User: The target is a SpoVT-AbrB domain-containing protein from Bacillaceae, and the binder is an antibody Fv.

Target: MSQTKELRRIRKSGHLTIPKSIREQLDISDGDVLMIMEQPLGLVMKPINEEHIFNESIVSNNGKVNIPIEIRRNLNINEETHFSVRLDMEKSAVVLEILEEEIG

Starting design: VH: EVQLVESGGGLVQPGGSLRLSCAASGFTFSDYLMNWVRQAPGKGLEWVSWIRGSINIIYYADSVKGRFTISRDNAKNSLSLQMNSLRDEDTAVYYCARAAKIDGHLTIDVWGQGTTVTVSS VL: DIQMTQSPSSVSASVGDRVTITCRASQGISNDLAWYQQKPGKAPKFLIYAASRLASGVPSRFSGSGSGTDFTLTISSLQPEDFATYYCLQSWSFPFTFGGGTKVEIK

A model of the two together, with the target as the first chain:
């Protein structure tokens, strides 16, 4: 069975909405703090339970999460950037992959 | 048929510079993330640097940041590593390495044969 | 940085033996763990990705397991061509880090 992927774009404000189904499976609620970690293909968002060294974002109304400006600069993220957003149960994380080229 | 061929290694004095090249063939070069990985004599593998295929995103190991510059020329199917301010600890075999996404996992799947850099007085 | 500790550093074994190599991460890396084989004077060869999935063309006597911090590479019946050094690699976070290597020697 293939993995379900949801497409998302970053908003002008720097926020991206985590799909509700993913939030439910990871027990992510408004007000929670997520660790945001850069990866080669994009980034990972993970609920914080003990570690908080680098970038963090608070989940706001309806699952919106800000991608920190430093990460956006490092990954060349802008309003035209498309993400493949998926749940990774083995990582207990939301995985956002930056697509290499614009989706036609 | 996928091949990565490194060149440009040699003997250089501390503080010197050297430019490594990697010629790629047998695949659509611009679709793949490329790495440099090095191995000092008698030692293990150390990741050096990484560059994405078409998006300008680059990372360096702390040990080389500010001294090494990775670049690619997708029209010529080539990867480069400019190494400046070389130190004794930069002595190693340098491998060009391709990374692929396999089942959603990024992994190094193809290695070149390596080119040797020796930094010695 | 995530440190990867391999053990043992070397092992001597006979053809037909079962060989087990371990790799431990200094913090959780989920299953973002790969294994490579390197023979003297040669480049590393891709064996396993995602901790447990065999790369194309790799003999079934190789297997991998683990998640989180503790990982194992097993060669179920050692062959003469398996004499090599084996490395794990984590790709969970930057910088990517390799284990120190395990040298497998044939008696």
């Amino acid at each position: 069975m293939s993995q379900t992927k949801e497409l998302r774009r970053i908003r002008k404000s720097g926020h991206l909405t985590i799909p509700k189904s993913i939030r439910e499976q990871l027990d992510i609620s408004d007000g929670d703090v997520l660790m945001i970690m850069e990866q080669p293909l994009g980034l990972v968002m993970k609920p914080i339970n003990e570690e908080h060294i680098f970038n963090e974002s608070i989940v706001s109304n309806n699952g919106k999460v800000n991608i920190p400006i430093e990460i956006r600069r490092n990954l060349n993220i802008n309003e035209e950037t498309h993400f493949s957003v998926r749940l990774d149960m083995e990582k207990s994380a939301v995985v956002l992959e930056i697509l290499e080229e614009e989706i036609g | 048929e996928v091949q990565l061929v490194e060149s440009g290694g040699g003997l250089v004095q501390p503080g010197g510079s050297l430019r490594l090249s990697c010629a790629a063939s047998g695949f659509t070069f611009s679709d793949y993330l490329m790495n440099w990985v090095r191995q000092a004599p008698g030692k293990g593998l150390e990741w050096v640097s990484w560059i994405r295929g078409s998006i300008n995103i680059i990372y360096y190991a702390d040990s080389v940041k500010g001294r090494f510059t990775i670049s690619r020329d997708n029209a010529k199917n080539s990867l480069s590593l400019q190494m400046n301010s070389l130190r004794d600890e930069d002595t190693a075999v340098y491998y060009c390495a391709r990374a692929a996404k396999i089942d959603g996992h990024l992994t190094i799947d193809v290695w070149g044969q390596g080119t040797t850099v020796t930094v010695s007085s | 940085d995530i440190q990867m500790t391999q053990s043992p550093s070397s092992v001597s074994a006979s053809v037909g033996d079962r060989v087990t190599i371990t790799c431990r991460a200094s913090q959780g890396i989920s299953n973002d763990l790969a294994w490579y084989q390197q023979k003297p004077g040669k480049a590393p060869k891709f064996l396993i990705y995602a901790a447990s999935r065999l790369a194309s063309g790799v003999p079934s006597r190789f297997s991998g397991s683990g998640s989180g911090t503790d990982f194992t590479l097993t060669i179920s019946s050692l062959q003469p061509e398996d004499f090599a050094t084996y490395y794990c690699l984590q790709s969970w976070s930057f910088p990517f880090t390799f284990g120190g290597g395990t040298k497998v020697e044939i008696k």

What is the site like?

Advisor: It has a nonpolar patch formed by target Met37, Pro40, Leu41 and Leu75, along with charged residues including Glu38, Glu90, Lys91, Glu97 and Glu100. Numbering is sequential along each chain, and binder residues are marked VH or VL. All structures and binding outcomes here are computed predictions, not measurements.

User: Round one is VL S93H in CDR-L3, where serine rests against target Met37. What happens?

Advisor: Predicted affinity rises, making this the running best. Histidine keeps that contact, adds target Glu38 and Phe54, and hydrogen-bonds to the Glu38 backbone. VL Asn31 also gains a hydrogen bond to target Lys91. A ring that can both pack and hydrogen-bond probably suits this spot.

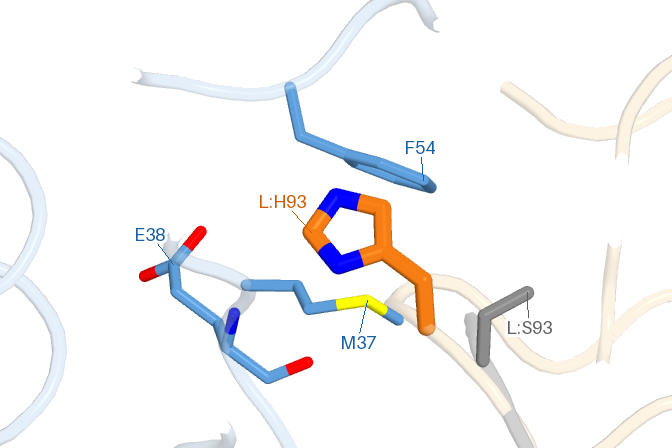
VL S93H beside target Met37, Glu38 and Phe54, with the old side chain gray, the new one orange and target residues blue. Only one of the repeated predictions is pictured each time, with dashes for its possible hydrogen bonds; only those that persist from model to model count as bonds in the text.

User: Round two combines VH R52H, VL H93F and VL F94N. The arginine bonds to target Glu100 and the backbones of Pro40, Leu41 and Ile98; the histidine holds Glu38, and the phenylalanine touches Pro40.

Advisor: Predicted affinity falls. No reliable pose emerges, so the loss cannot be traced to particular contacts.

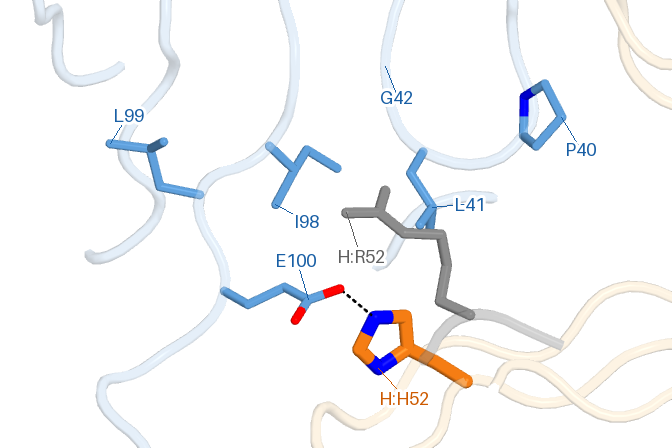
VH R52H with target Pro40, Leu41, Ile98 and Glu100.

User: What about VH S54R in CDR-H2, where the backbone hydrogen-bonds to target Glu100?

Advisor: Predicted affinity holds about level, and the running best stays. Arginine keeps the bond and leans on Glu100, but hydrogen bonds from VH Ile55 and VH His105 disappear, possibly cancelling the gain.

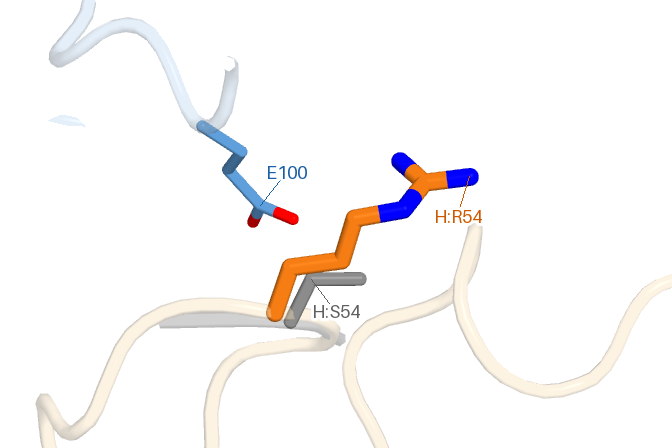
VH S54R beside target Glu100.

User: Next come VH G53K, VH I55E and VL H93G. The glycine grazes target Glu100, the isoleucine contacts Ile98 and Glu100, and the histidine touches Met37, Glu38 and Phe54.

Advisor: There is a steep fall in predicted affinity, with no dependable structure. The new glutamate may repel target Glu100, and glycine cannot replace histidine's packing, but neither effect is isolated.

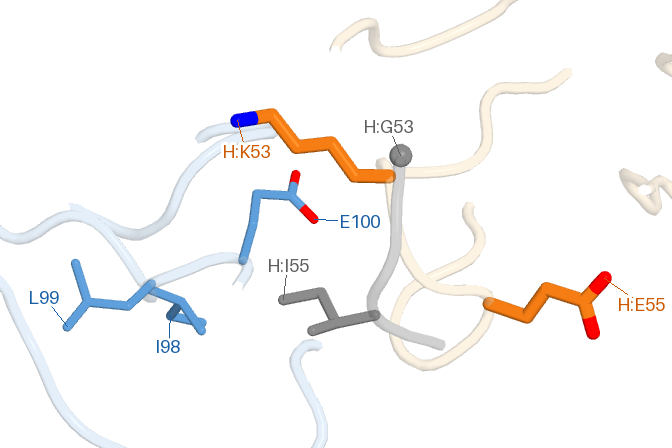
VH I55E and G53K laid onto the earlier pose, near target Ile98, Leu99 and Glu100.

User: And VH I55N with VL S30N? That changes the same isoleucine and a CDR-L1 serine that brushes target Lys91.

Advisor: The pair lowers predicted affinity. Losing nonpolar contact with target Ile98 could matter, though the binder's placement is uncertain.

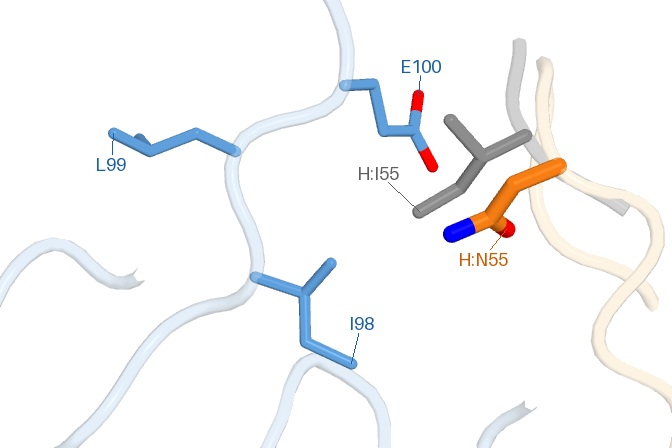
VH I55N near target Ile98, Leu99 and Glu100.

User: What does VL H93F do alone, replacing the histidine bonded to the target Glu38 backbone?

Advisor: Predicted affinity falls. Phenylalanine touches target Met37 and Lys91 but loses Glu38 and Phe54, and polar links elsewhere to target Glu90 and Lys91 go too. Its ring cannot make histidine's hydrogen bond, which suggests that aromatic bulk is not enough.

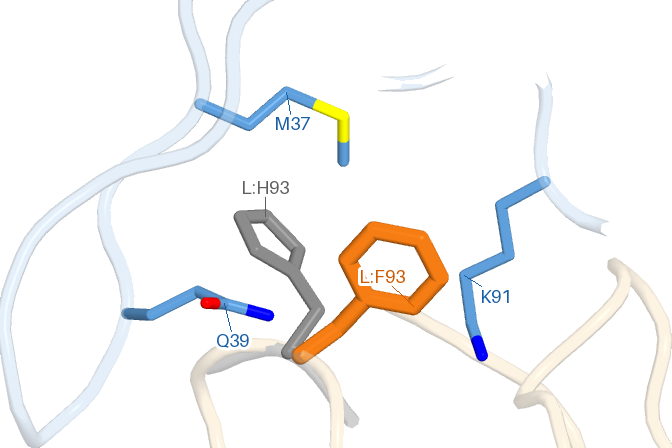
VL H93F with target Met37, Gln39 and Lys91, the old binder laid onto the new pose.

User: Round seven pairs VH R52L with VL H93D. Both old side chains bond to the target backbone, and the arginine forms a salt bridge with target Glu100.

Advisor: Predicted affinity falls sharply, and the new contacts are unresolved. Leucine lacks arginine's hydrogen-bond donors and aspartate brings negative charge near target Glu38, so either could contribute.

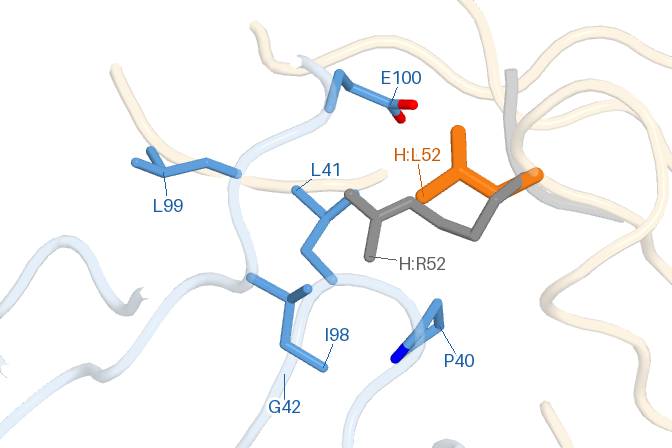
VH R52L laid onto the earlier pose, among target Pro40, Leu41, Ile98 and Glu100.

User: How about VL N31G? This CDR-L1 asparagine hydrogen-bonds to target Glu90 and Lys91.

Advisor: It brings a fall in predicted affinity. Glycine makes no lasting target contact, and VH His105 loses its bond to target Lys91. The amide probably helps secure this charged stretch of helix.

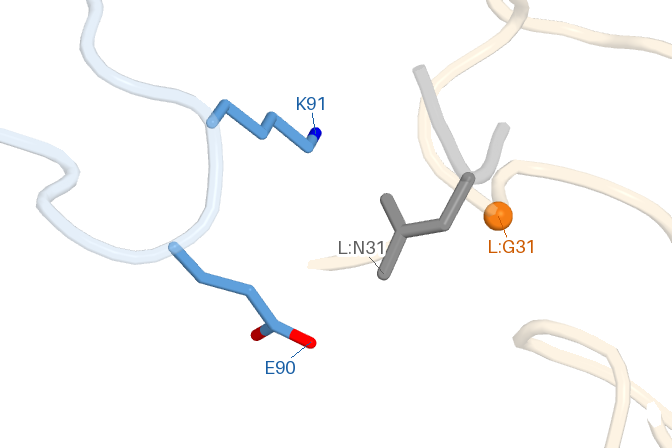
VL N31G beside target Glu90 and Lys91.

User: Now take VH L33W, VH K101N and VL F94W. The leucine skims target Pro40 and Leu41, the lysine pairs with Glu97, and the phenylalanine lies against Pro40.

Advisor: Predicted affinity falls a long way. Without a trustworthy pose, crowding by the tryptophans and loss of the salt bridge are only plausible explanations.

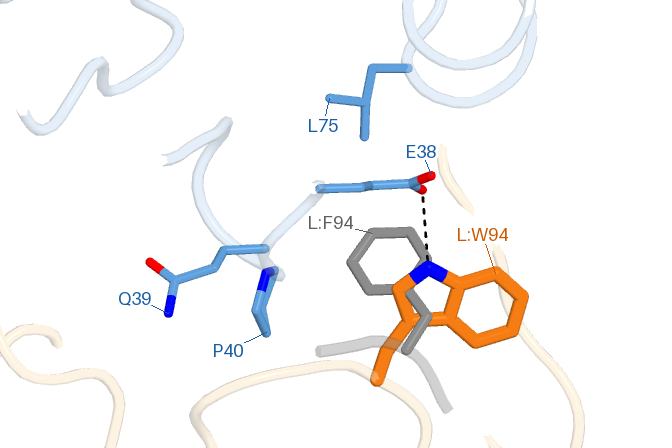
VL F94W with target Glu38, Gln39, Pro40 and Leu75.

User: What of VH W50P and VL N31D? The tryptophan meets target Pro40, and the asparagine bonds to Glu90 and Lys91.

Advisor: The fall in predicted affinity is large, and the binding geometry is unclear. Proline removes a broad packing surface and may distort the strand, while aspartate may repel target Glu90.

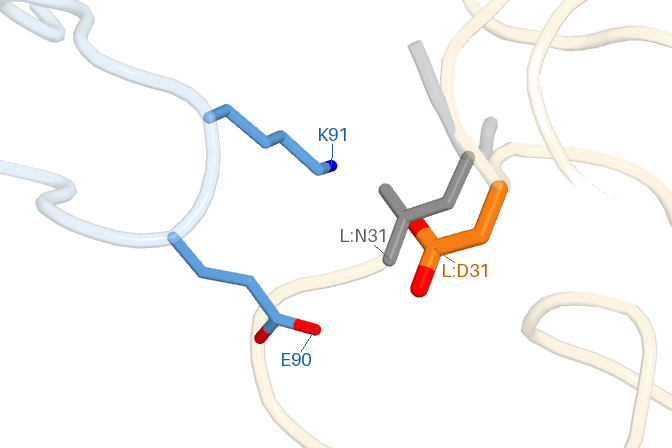
VL N31D near target Glu90 and Lys91.

User: Round eleven is VH I57M, at a CDR-H2 isoleucine touching target Leu75 and Ile98.

Advisor: Predicted affinity falls. A compact, branched side chain may fit better than flexible methionine, but no firm pose supports that reading.

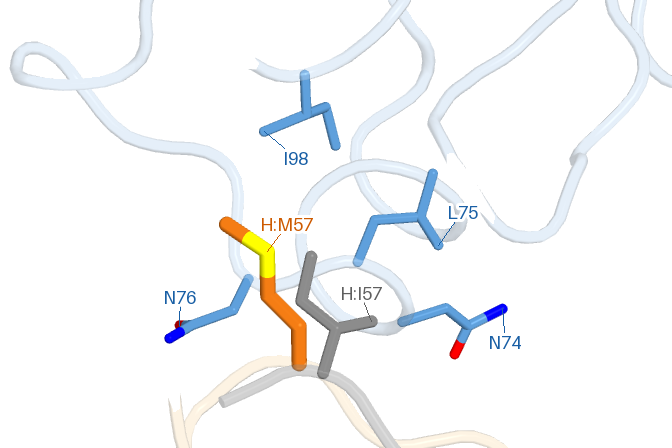
VH I57M among target Asn74, Leu75, Asn76 and Ile98.

User: And VH W50V, VH I55N and VL W92T? The VH residues contact target Pro40, Ile98 and Glu100, while the VL tryptophan spans Met37, Lys46 and Lys91.

Advisor: Together they send predicted affinity far down. The complex is not reliably modelled, though shrinking both tryptophans likely sacrifices much packing. The running best still carries only VL S93H.

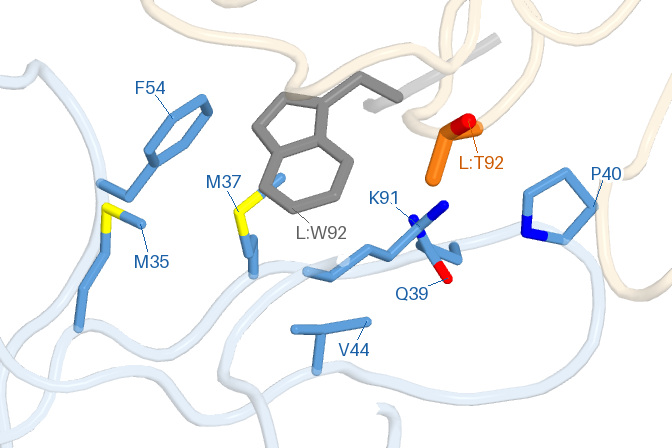
VL W92T laid onto the earlier pose, near target Met37, Gln39, Val44 and Lys91.

User: Next are VH H105Y and VL F94I. The CDR-H3 histidine hydrogen-bonds to target Lys91, and the CDR-L3 phenylalanine sits against Pro40.

Advisor: Predicted affinity rises sharply, and both substitutions join the running best. Tyrosine only grazes target Glu90 and Lys91, whereas isoleucine fits against Glu38, Gln39 and Pro40, its backbone bonding to that of Glu38. This closer fit may outweigh contacts lost elsewhere, although neither substitution is tested alone.

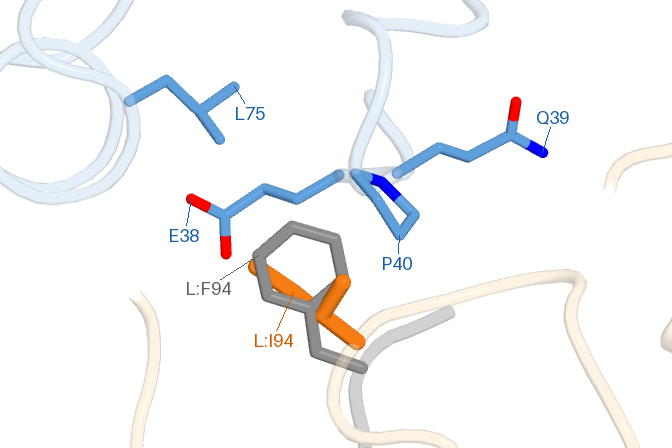
VL F94I with target Glu38, Gln39, Pro40 and Leu75.

User: What about VH N56T, VL S91Y and VL H93K? The asparagine's backbone bonds to target Asn76, the serine brushes Gln39, and the histidine contacts Met37, Glu38 and Phe54.

Advisor: Predicted affinity falls steeply. Threonine and tyrosine preserve the old contacts, but lysine retains only target Met37. Losing histidine's interactions is a likely contributor, though other contacts shift too.

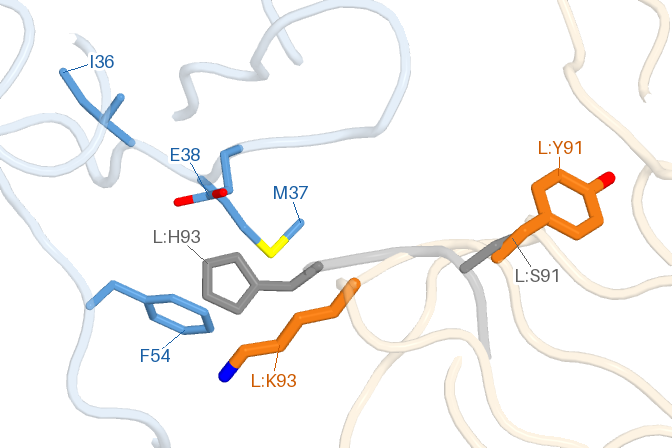
VL H93K and S91Y near target Met37, Glu38 and Phe54.

User: Round fifteen has VH I57A, VL H93Y and VL I94H. The VH isoleucine touches target Leu75 and Ile98, and both VL residues bond to the Glu38 backbone.

Advisor: A large fall in predicted affinity follows. Alanine loses target Ile98, tyrosine keeps Met37 and Phe54 but loses Glu38, and histidine merely skims Glu38 and Gln39. Reduced packing and the missing backbone bonds probably share the blame.

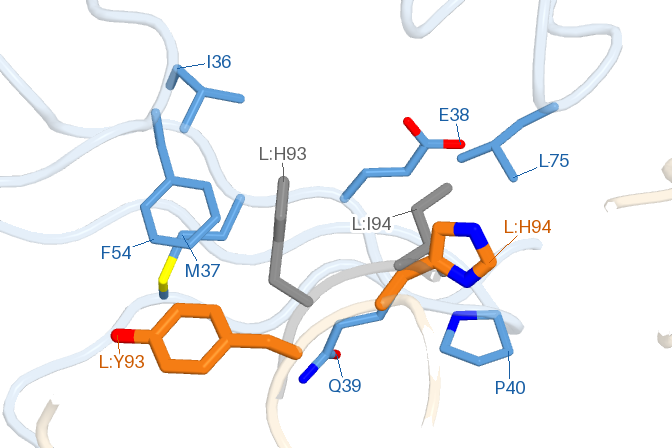
VL H93Y and I94H with target Met37, Glu38, Gln39, Pro40 and Phe54.

User: How do VH S54R, VH I58N and VL S91N fare? The VH serine's backbone bonds to target Glu100, while the others lightly touch Asn74 and Gln39, respectively.

Advisor: Predicted affinity rises, and all three are kept. Arginine adds packing and a salt bridge to target Glu100, although VH Ile55 loses its backbone bond there. Both asparagines remain marginal contacts. The bridge may help, but VH S54R alone is neutral in round three, so the accompanying or intervening substitutions may matter.

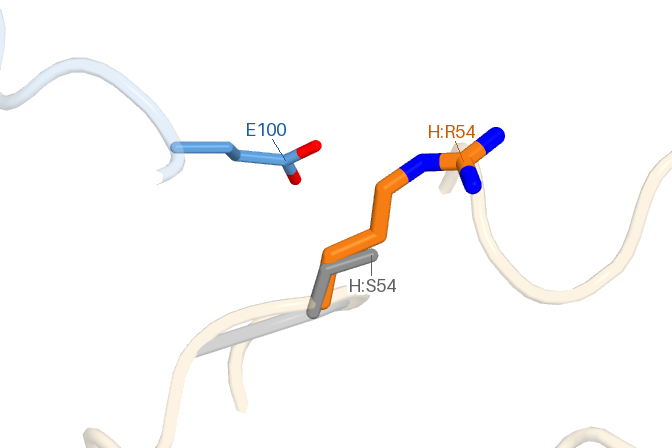
VH S54R beside target Glu100.

User: Which design is best overall?

Advisor: The one carrying VH S54R, I58N and H105Y with VL S91N, S93H and F94I. Its predicted affinity is far above that of the start, and its interface is modelled with confidence.

Final design: VH: EVQLVESGGGLVQPGGSLRLSCAASGFTFSDYLMNWVRQAPGKGLEWVSWIRGRININYYADSVKGRFTISRDNAKNSLSLQMNSLRDEDTAVYYCARAAKIDGYLTIDVWGQGTTVTVSS VL: DIQMTQSPSSVSASVGDRVTITCRASQGISNDLAWYQQKPGKAPKFLIYAASRLASGVPSRFSGSGSGTDFTLTISSLQPEDFATYYCLQNWHIPFTFGGGTKVEIK

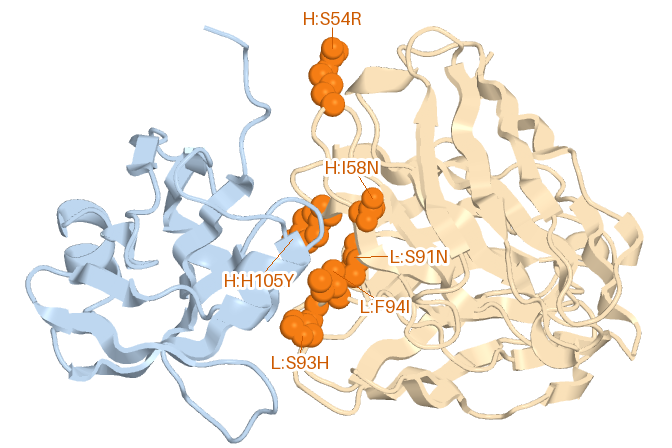
The final complex, with the target pale blue, the binder pale orange and side chains that differ from the start as orange spheres.

User: So what does this target want from a binder?

Advisor: The predictions favor nonpolar cover for target Pro40, supplied by residues including VH Trp50, VH Leu106 and VL Phe96, and branched VH Ile57 against target Leu75 and Ile98. Along target Met37 to Pro40, they favor broad VL Trp92, hydrogen-bonding VL His93 and compact VL Ile94, the last introduced only alongside VH Tyr105.

Around that core, they favor complementary polar groups. VH Arg52 bonds to the target backbone, VH Arg54 and VH Lys101 pair with target Glu100 and Glu97, and VL Asn31 and VL Asp32 hold target Lys91.

The clearest things to avoid are phenylalanine at VL 93, glycine at VL 31 and methionine at VH 57, each of which lowers predicted affinity alone. Combined substitutions also argue, less directly, against replacing VH Arg52, shrinking the interface tryptophans or placing acidic side chains beside the target's glutamates.